# Changing an antibody Fv against a phage BMC domain protein

The target, a BMC domain-containing protein from an unclassified Caudoviricetes phage: MMGRMQVKDVESTKRVLSMADDQSKLILTEALGSGVAVIEVAGSSYSAYASIVLDKESAVILGERLIEFGSQP

The starting antibody Fv: VH: EVQLVESGGGVVQPGRSLRLSCAASEFDFMLYAMHWVRQAPGKGLEWVALISLMGEITYYADSVKGRFTISRDNSKNTLYLQMNSLRAEDTAVYYCAREEPYDDDDAHSLDVWGQGTTVTVSS VL: EIVMTQSPAFMSATPGDKVNISCKASQDIGKYLNWYQQKPGEAAIFIIQEATKLQPGISPRFSGSGYGTDFTLTINNIESEDAAYYFCLQTYDSPFTFGGGTKVEIK

Predicted starting complex, target first:
Amino acid sequence: MMGRMQVKDVESTKRVLSMADDQSKLILTEALGSGVAVIEVAGSSYSAYASIVLDKESAVILGERLIEFGSQP
Amino acid sequence: EVQLVESGGGVVQPGRSLRLSCAASEFDFMLYAMHWVRQAPGKGLEWVALISLMGEITYYADSVKGRFTISRDNSKNTLYLQMNSLRAEDTAVYYCAREEPYDDDDAHSLDVWGQGTTVTVSS
Amino acid sequence: EIVMTQSPAFMSATPGDKVNISCKASQDIGKYLNWYQQKPGEAAIFIIQEATKLQPGISPRFSGSGYGTDFTLTINNIESEDAAYYFCLQTYDSPFTFGGGTKVEIK
């Protein structure tokens, strides 16, 4: 795995989880109380930047698949 | 209707600071990346900075890097530009602009602009 | 940094004319070229997205063409209300960069 997980819980208004490798940063931000989370990927320039907004249903689906993958021998 | 209203401009001496604000209304501010763009008198437009939806990622033009800080307060629907160590060449009308949300057919267009606030840096 | 070269800087047109404004990019930017209209003291108005997509509420007299490095904004049957500054913006990569603008006046 190229990325290293960094967990940052800050403030009562949002919760942030980040991971970085040599080239890129992945950020998951939950706007507390909003019903949405945002996944962002960023590099040194905006041409590598992308984001997606997740509602709770989509977040559950993604989370379940990531757990399934990570639980495999 | 979707609106962006800039404020905080003025006349200041070189080396001083100003903070610009951009008040957003009639859209879900948190779902949009936001930009500052400026136009010097008699010159073309120059992109200055952007900030991502949740404020965790920023990009700056080389001309302002280290001196300007873009920030946002999503609870107040407000975008900011802190401008430090101002120079004569920072004299311009400053616009805030909203970036249209990404989808397969759209790429980072600045779809809504404010009317601008004027910053004059002179001795 | 991607340089956008816009021409002409100024033009004068007569109502009913067809007007073309050119933007040229210093590198291939695909379709990521946008056009804006701005009148003095007013917010810029988004008119063409991704080189060719006319925005909702914009007169069909406006059209855009081009891909890669050469782009054109066309105003058919120009009217007095079209007097404005027009500028292009590339959003292929940061820093986003603008053309120098074209001032259009109507006689």
């Amino acid at each position: 795995m190229m990325g290293r997980m960094q967990v940052k819980d800050v403030e009562s208004t949002k919760r942030v989880l980040s991971m970085a490798d040599d080239q890129s940063k992945l950020i998951l931000t939950e706007a507390l109380g909003s019903g949405v989370a945002v996944i962002e990927v960023a590099g040194s320039s905006y041409s590598a930047y992308a984001s997606i907004v997740l509602d709770k249903e989509s977040a559950v689906i993604l989370g379940e698949r990531l757990i399934e993958f990570g639980s495999q021998p | 209707e979707v609106q962006l209203v800039e404020s905080g401009g003025g006349v200041v001496q070189p080396g001083r600071s100003l903070r610009l604000s951009c008040a957003a209304s009639e859209f879900d501010f948190m779902l949009y990346a936001m930009h500052w763009v400026r136009q010097a008198p008699g010159k073309g437009l120059e992109w200055v900075a952007l900030i991502s939806l949740m404020g965790e990622i920023t990009y700056y033009a080389d001309s302002v890097k280290g001196r300007f800080t873009i920030s946002r307060d999503n609870s107040k629907n407000t975008l900011y530009l802190q401008m430090n160590s101002l120079r004569a060449e920072d004299t311009a009308v400053y616009y805030c602009a909203r970036e249209e949300p990404y989808d397969d057919d759209d790429a980072h267009s600045l779809d809504v602009w404010g009317q601008g606030t004027t910053v004059t840096v002179s001795s | 940094e991607i340089v956008m070269t816009q021409s002409p800087a100024f033009m004068s047109a007569t109502p009913g004319d067809k007007v073309n404004i050119s933007c040229k990019a210093s590198q291939d930017i695909g379709k990521y070229l946008n056009w804006y209209q701005q009148k003095p003291g007013e917010a810029a108005i988004f008119i063409i997205q991704e080189a060719t997509k006319l925005q909702p509420g914009i007169s069909p007299r406006f059209s855009g063409s081009g891909y890669g490095t050469d782009f054109t904004l066309t105003i058919n049957n120009i009217e007095s209300e079209d007097a404005a500054y027009y500028f292009c913006l590339q959003t292929y990569d940061s820093p986003f960069t603008f053309g120098g603008g074209t001032k259009v006046e109507i006689k």

The site spanned a β-sheet face, including Lys14, Ile27, Val38, Glu40, Ser51 and Val53, and a neighboring loop and short helix carrying Ser45, Tyr46, Ser47 and Tyr49. CDR-H1 and CDR-H2 lay across the sheet, while residues from both antibody chains surrounded Tyr46.

Numbering runs sequentially along each chain. Binder residues are marked VH or VL, and unmarked residues belong to the target. All structures and outcomes here were computed, and none was measured by experiment.

1. The first mutant changed VH leucine 31 to tyrosine, VH alanine 33 to proline, VH serine 52 to threonine and VL serine 94 to threonine. The old residues, in order, rested on Val53, grazed Tyr46, hydrogen-bonded to Glu40 and bonded to the Tyr46 backbone. Binding rose, according to the model, and this became the running best. VH Tyr31 stayed on Val53, VH Thr52 kept the Glu40 bond, VH Pro33 brushed Tyr46 and Tyr49, and VL Thr94 traded its bond for packing against Tyr46. Slightly bulkier side chains may have filled the interface better, though no single change could be credited.

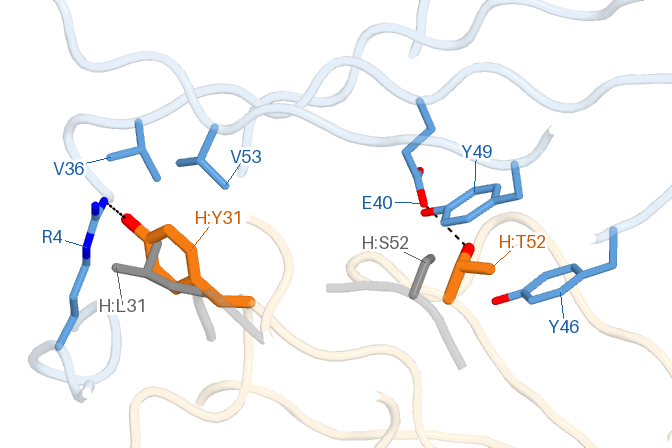
VH serine 52 to threonine and leucine 31 to tyrosine near Glu40, Tyr49 and Val53, with old side chains gray, new ones orange and target residues blue. Each close-up shows one of several predicted models, with close polar atoms joined by dashes; some don't hold up in repeat predictions, and the text doesn't count them.

2. This mutant changed VH glutamate 56 to glycine, VH glutamate 99 to aspartate, VH tyrosine 102 to serine and VL tyrosine 32 to phenylalanine. VH Glu56 had formed a salt bridge with Lys14, VH Glu99 had hydrogen-bonded to Tyr46, VH Tyr102 had grazed Ser51, and VL Tyr32 had leaned on Ser47. The predicted binding outlook was strongly negative. The model could not place the antibody reliably, leaving no contacts to explain why.

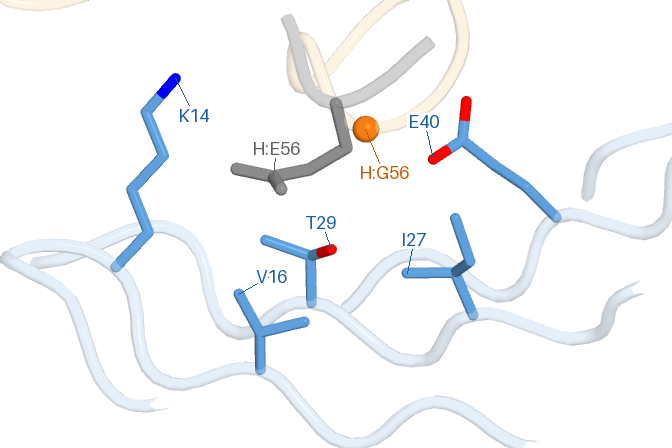
VH glutamate 56 to glycine, with Lys14, Val16 and Ile27.

3. VH leucine 50 to tyrosine altered a CDR-H2 residue that sat against Tyr46. Incorporating it was expected to reduce affinity sharply. No dependable binding arrangement emerged, perhaps because an aromatic ring was too large for the space beside Tyr46.

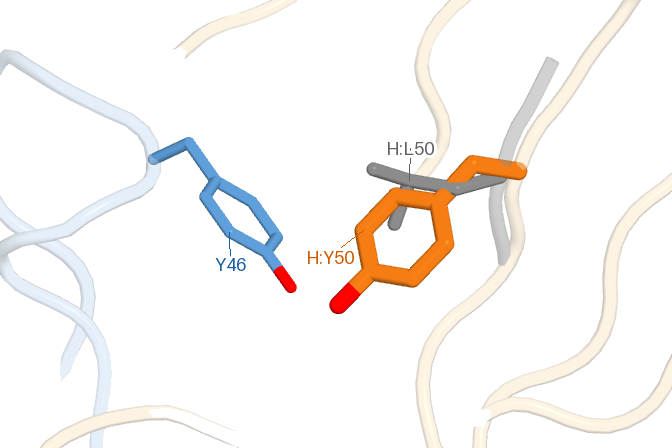
VH leucine 50 to tyrosine, beside Tyr46.

4. VH aspartate 103 to alanine removed a charge from a CDR-H3 position with no lasting target contact. The computed effect was a probable impairment. Alanine made no steady contact either, so the interface did not explain the loss.

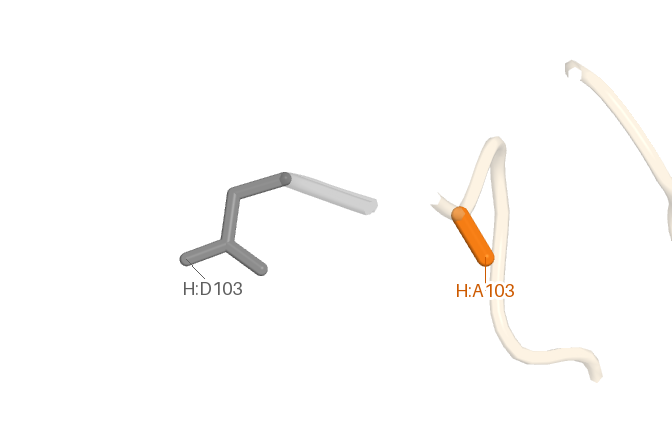
VH aspartate 103 to alanine, with the old binder laid onto the new pose and no target residue close enough to draw.

5. Here VH glutamate 56, aspartate 104 and aspartate 106 each went to glycine, and VL tyrosine 32 to phenylalanine. The first had paired with Lys14 and the last had touched Ser47, while the aspartates had no steady partners. This form was predicted to grip the target about as tightly, and the running best stood. The salt bridge vanished, VL Phe32 stayed on Ser47, and VH His108 gained a bond to the Tyr46 backbone. The bridge therefore seemed dispensable here, which cast suspicion on the changes at VH 99 and 102 in mutant 2.

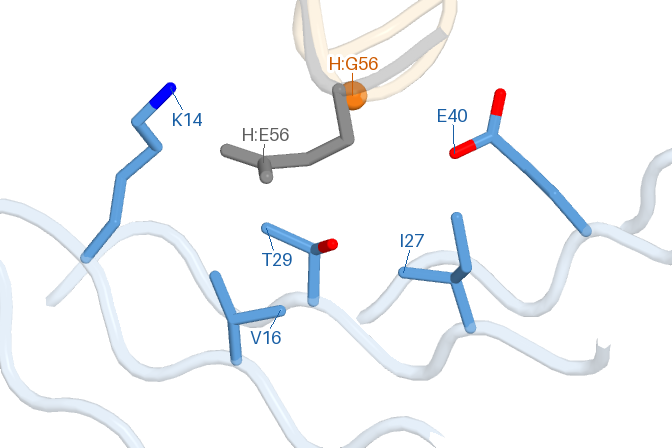
VH glutamate 56 to glycine, near Lys14, Ile27 and Glu40.

6. Next came VH proline 101 to arginine, at a CDR-H3 position that had not engaged the target. Relative to the running best, predicted affinity was raised, and the change was carried forward. Arginine hydrogen-bonded to the side chain and backbone of Ser51. Its length and hydrogen-bond donors probably let it reach a polar spot that proline could not use.

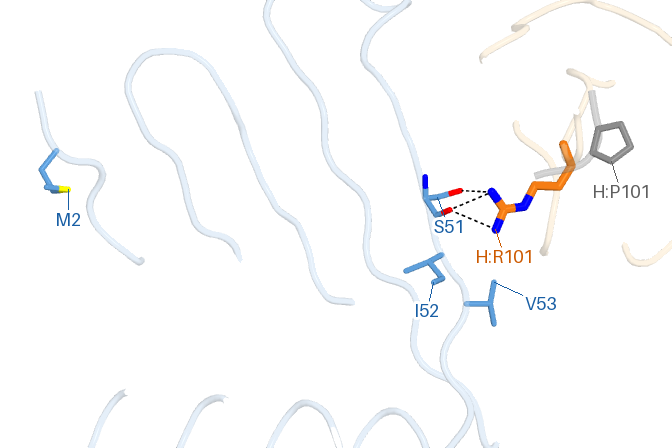
VH proline 101 to arginine, near Ser51, Ile52 and Val53.

7. VH leucine 50 to phenylalanine revisited the residue nestled against Tyr46. Binding dropped steeply in the model. The ring still met Tyr46, but VH Tyr59 lost that contact, VH Leu53 left Ser51 and VH Met30 left Val53. Since tyrosine had also fared badly, bulk seemed a likelier problem than its hydroxyl.

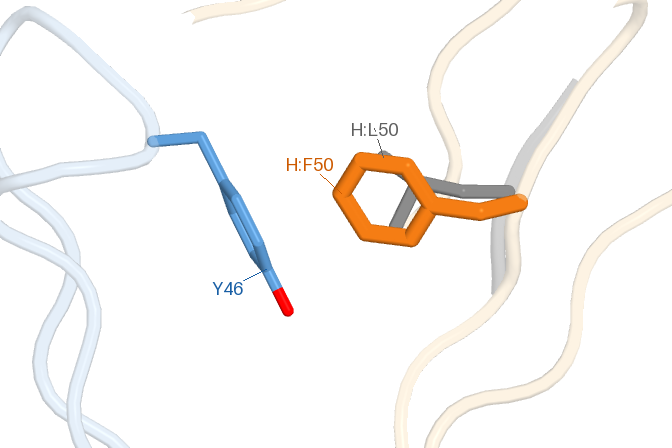
VH leucine 50 to phenylalanine, beside Tyr46.

8. This mutant changed VH tyrosine 31 to phenylalanine, VH glycine 55 to tryptophan, VH glutamate 56 to aspartate and VL tyrosine 32 to serine. The old residues had respectively packed against Val53, grazed Lys14, bridged to Lys14 and rested on Ser47. The modelled outlook for binding was very poor. VH Phe31 spread over Val36, Val38 and Val53, and VH Trp55 covered Val16, Lys25 and Ile27. However, the salt bridge broke, VL Ser32 let go of Ser47, and VH Met30 and VH Ile57 lost hydrophobic contacts. The new packing may have displaced the old.

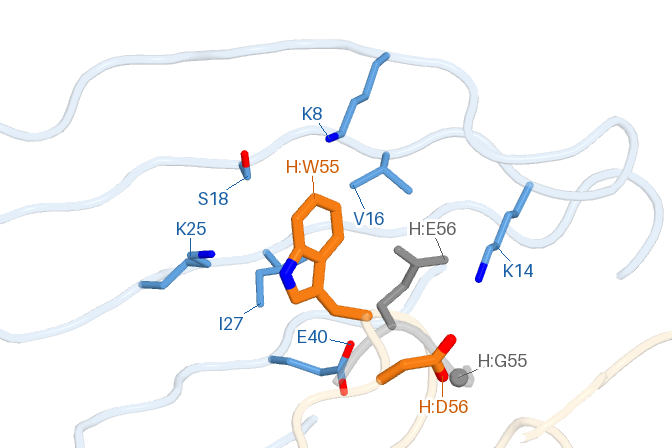
VH glutamate 56 to aspartate and glycine 55 to tryptophan, near Lys14, Val16, Lys25 and Ile27.

9. The changes were VH tyrosine 31 to arginine, VH tyrosine 59 to phenylalanine, VH aspartate 106 to serine and VL aspartate 93 to glycine. The tyrosines had lain against Val53 and Tyr46, VH Asp106 had brushed Ser47, and VL Asp93 had held Ser45 and the Tyr46 backbone. Incorporating the set was predicted to reduce affinity. VH Arg31 and VH Phe59 kept their partners, but the other new residues disengaged, and VH His108 lost a bond to the Ser47 backbone. A looser hold on residues 45–47 was a plausible cause.

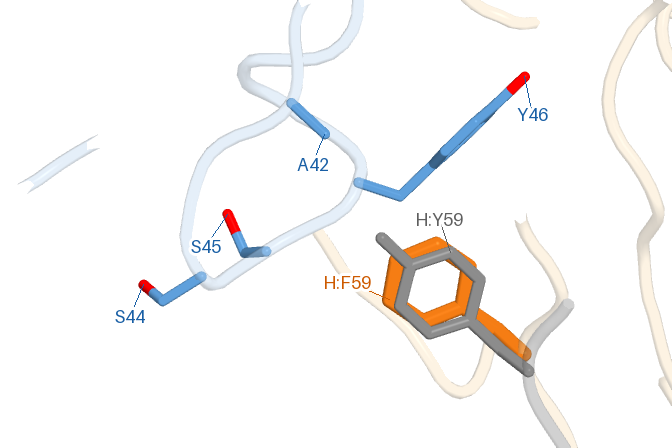
VH tyrosine 59 to phenylalanine, near Ser45 and Tyr46.

10. This mutant changed VH isoleucine 57 to arginine, VH tyrosine 59 to leucine, VH arginine 101 to lysine and VL threonine 91 to serine. VH Ile57 had touched Ile27, Glu40 and Tyr49, VH Tyr59 had packed against Tyr46, VH Arg101 had bonded to Ser51, and VL Thr91 had skimmed Tyr46. The model indicated a probable impairment. The antibody shifted, and VH Arg57 formed a salt bridge with Glu40, but VH Thr52 lost its bond there and VH Glu56 came close to that like charge. VH Leu59 and VH Lys101 also lost contact, so the costs apparently outweighed the new bridge.

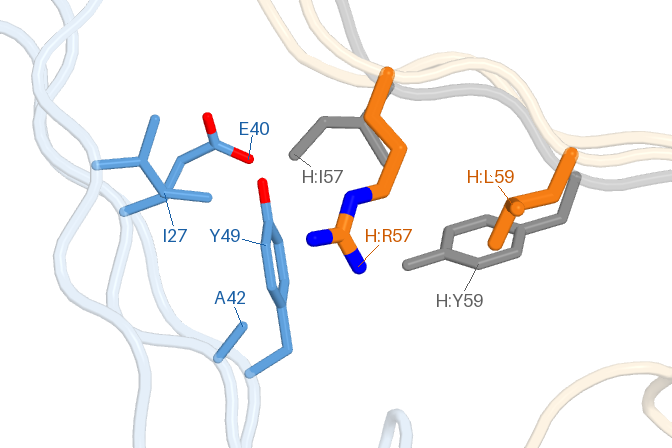
VH isoleucine 57 to arginine and tyrosine 59 to leucine near Ile27, Glu40 and Tyr49, with the old binder laid onto the new pose.

11. VH glutamate 99 to aspartate came with VH arginine 101 to tyrosine, VH aspartate 106 to glycine and VL tyrosine 92 to histidine. The old VH residues had respectively held Tyr46, bonded to Ser51 and grazed Ser47, while VL Tyr92 had packed against Ser45 and Ser47 and bonded to the latter. This form was predicted to grip far less tightly. VH Asp99 kept the Tyr46 bond but lost the packing, VH Tyr101 met Tyr49 instead of Ser51, and VL His92 only brushed Ser47. Weakening several anchors together probably accounted for the fall.

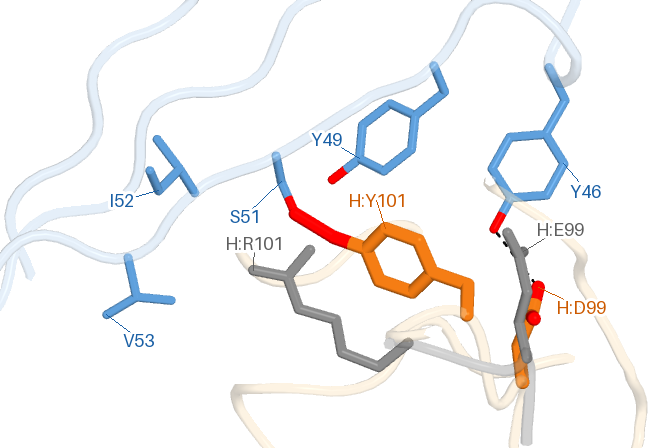
VH arginine 101 to tyrosine and glutamate 99 to aspartate, near Tyr46, Tyr49 and Ser51.

12. VL aspartate 93 to glutamine replaced a CDR-L3 residue that touched Ser45 and hydrogen-bonded to the Tyr46 backbone. Computed affinity was lowered relative to the running best. Glutamine made no steady contact, and VH Leu53 slipped off Val38 and Ser51, although VH Ile57 and VH Tyr59 gained contacts nearby. As glycine had also disengaged here, a short, charged acceptor seemed to suit this backbone site.

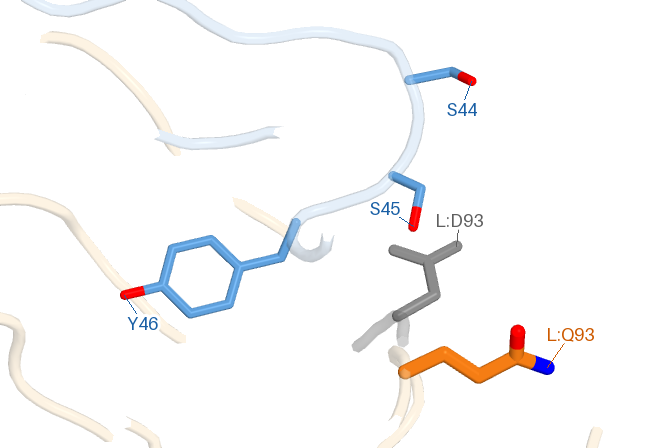
VL aspartate 93 to glutamine, near Ser44, Ser45 and Tyr46.

13. This mutant changed VH methionine 30 to leucine, VH threonine 58 to isoleucine, VL tyrosine 32 to phenylalanine and VL tyrosine 92 to histidine. VH Met30 had covered Val36 and Val53, VH Thr58 had no steady partner, and both tyrosines had contacted Ser47. Modelled binding rose, making this the running best. VL His92 bonded to Tyr46 and Ser47 through its backbone and to Ser47 through its side chain, while VH His108 gained a bond to the Tyr49 backbone. VL Phe32 stayed on Ser47, and VH Leu30 only skimmed the valines. The richer polar network may have helped, but the same histidine had hardly engaged in mutant 11, so context seemed to matter.

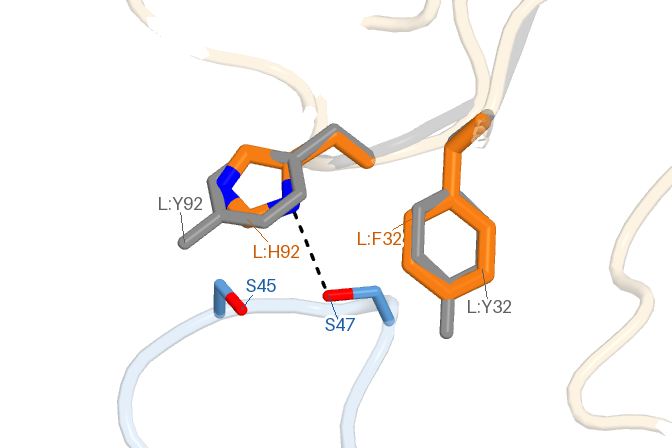
VL tyrosine 92 to histidine and tyrosine 32 to phenylalanine, near Ser45 and Ser47.

14. VH proline 33 went back to alanine, while VH glutamate 56, glutamate 99 and arginine 101 each became isoleucine. The proline had brushed Tyr46 and Tyr49, and the charged residues had bonded to Lys14, Tyr46 and Ser51, respectively. The computed binding outlook was strongly negative. VH Ile56 packed against Ile27 and VH Ile99 against Tyr46, while VH Ile101 found no partner. Hydrophobic contact apparently could not replace the lost polar bonds.

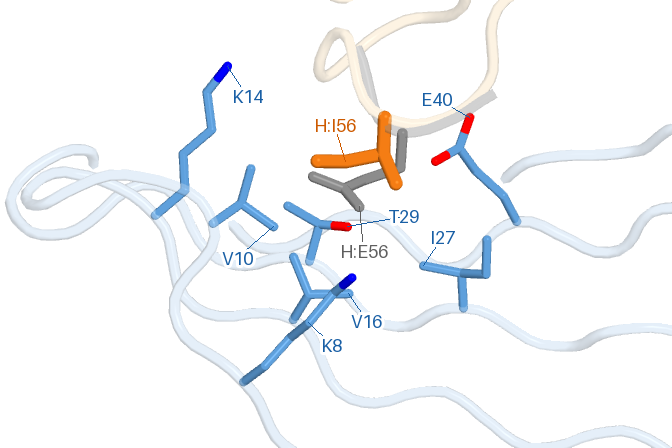
VH glutamate 56 to isoleucine, near Lys14, Val16 and Ile27.

15. This mutant changed VH leucine 30 to phenylalanine, glutamate 56 to glycine, glutamate 99 to aspartate and arginine 101 to tyrosine, all on the same chain. The leucine had skimmed the sheet's valines, and the others had bonded to Lys14, Tyr46 and Ser51. Incorporating these was expected to reduce affinity greatly. VH Phe30 settled on Val38 and Val53, and VH Tyr101 on Tyr49 and Ala50, but the Lys14 and Ser51 bonds disappeared. VH Asp99 again bonded to Tyr46 without packing, and VH Leu53 and VH Ile57 lost contacts with the sheet. These losses probably outweighed the new aromatic packing.

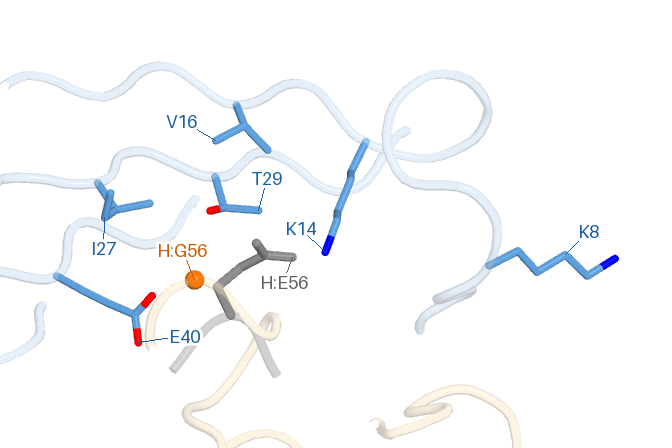
VH glutamate 56 to glycine, with Lys14, Ile27 and Glu40.

The best design overall was mutant 13, which also carried the changes from mutants 1 and 6. Its predicted binding was far better than the starting antibody's, with moderate confidence in the modelled interface.

Its sequence: VH: EVQLVESGGGVVQPGRSLRLSCAASEFDFLYYPMHWVRQAPGKGLEWVALITLMGEIIYYADSVKGRFTISRDNSKNTLYLQMNSLRAEDTAVYYCAREERYDDDDAHSLDVWGQGTTVTVSS VL: EIVMTQSPAFMSATPGDKVNISCKASQDIGKFLNWYQQKPGEAAIFIIQEATKLQPGISPRFSGSGYGTDFTLTINNIESEDAAYYFCLQTHDTPFTFGGGTKVEIK

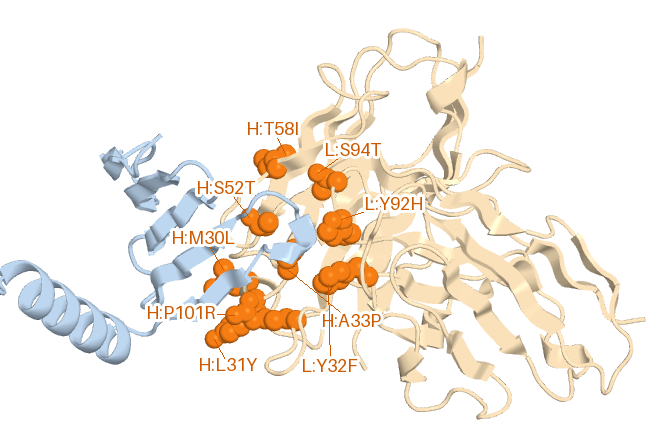
The whole final complex, with the target pale blue, the binder pale orange and side chains that differ from the start as orange spheres.

On this target, the predictions favored a close fit around Tyr46, with leucine at VH 50, glutamate at VH 99, and packing from VH Tyr59, VL Thr94 and VL Phe96. They favored hydrogen bonding along residues 46–49, supplied by VL Asp93, VL His92 and VH His108, and a long donor, VH Arg101, at Ser51. On the sheet, the best design used hydrophobic packing from VH Tyr31, VH Leu53, VH Met54 and VH Ile57, plus a small hydroxyl side chain, VH Thr52, at Glu40. The salt bridge from VH Glu56 to Lys14 appeared less essential.

The clearest things to avoid were aromatic rings at VH 50, glutamine at VL 93 and alanine at VH 103, each predicted to weaken binding on its own. Every mutant that replaced VH Glu99 or VH Arg101 also fared worse, though always alongside other changes.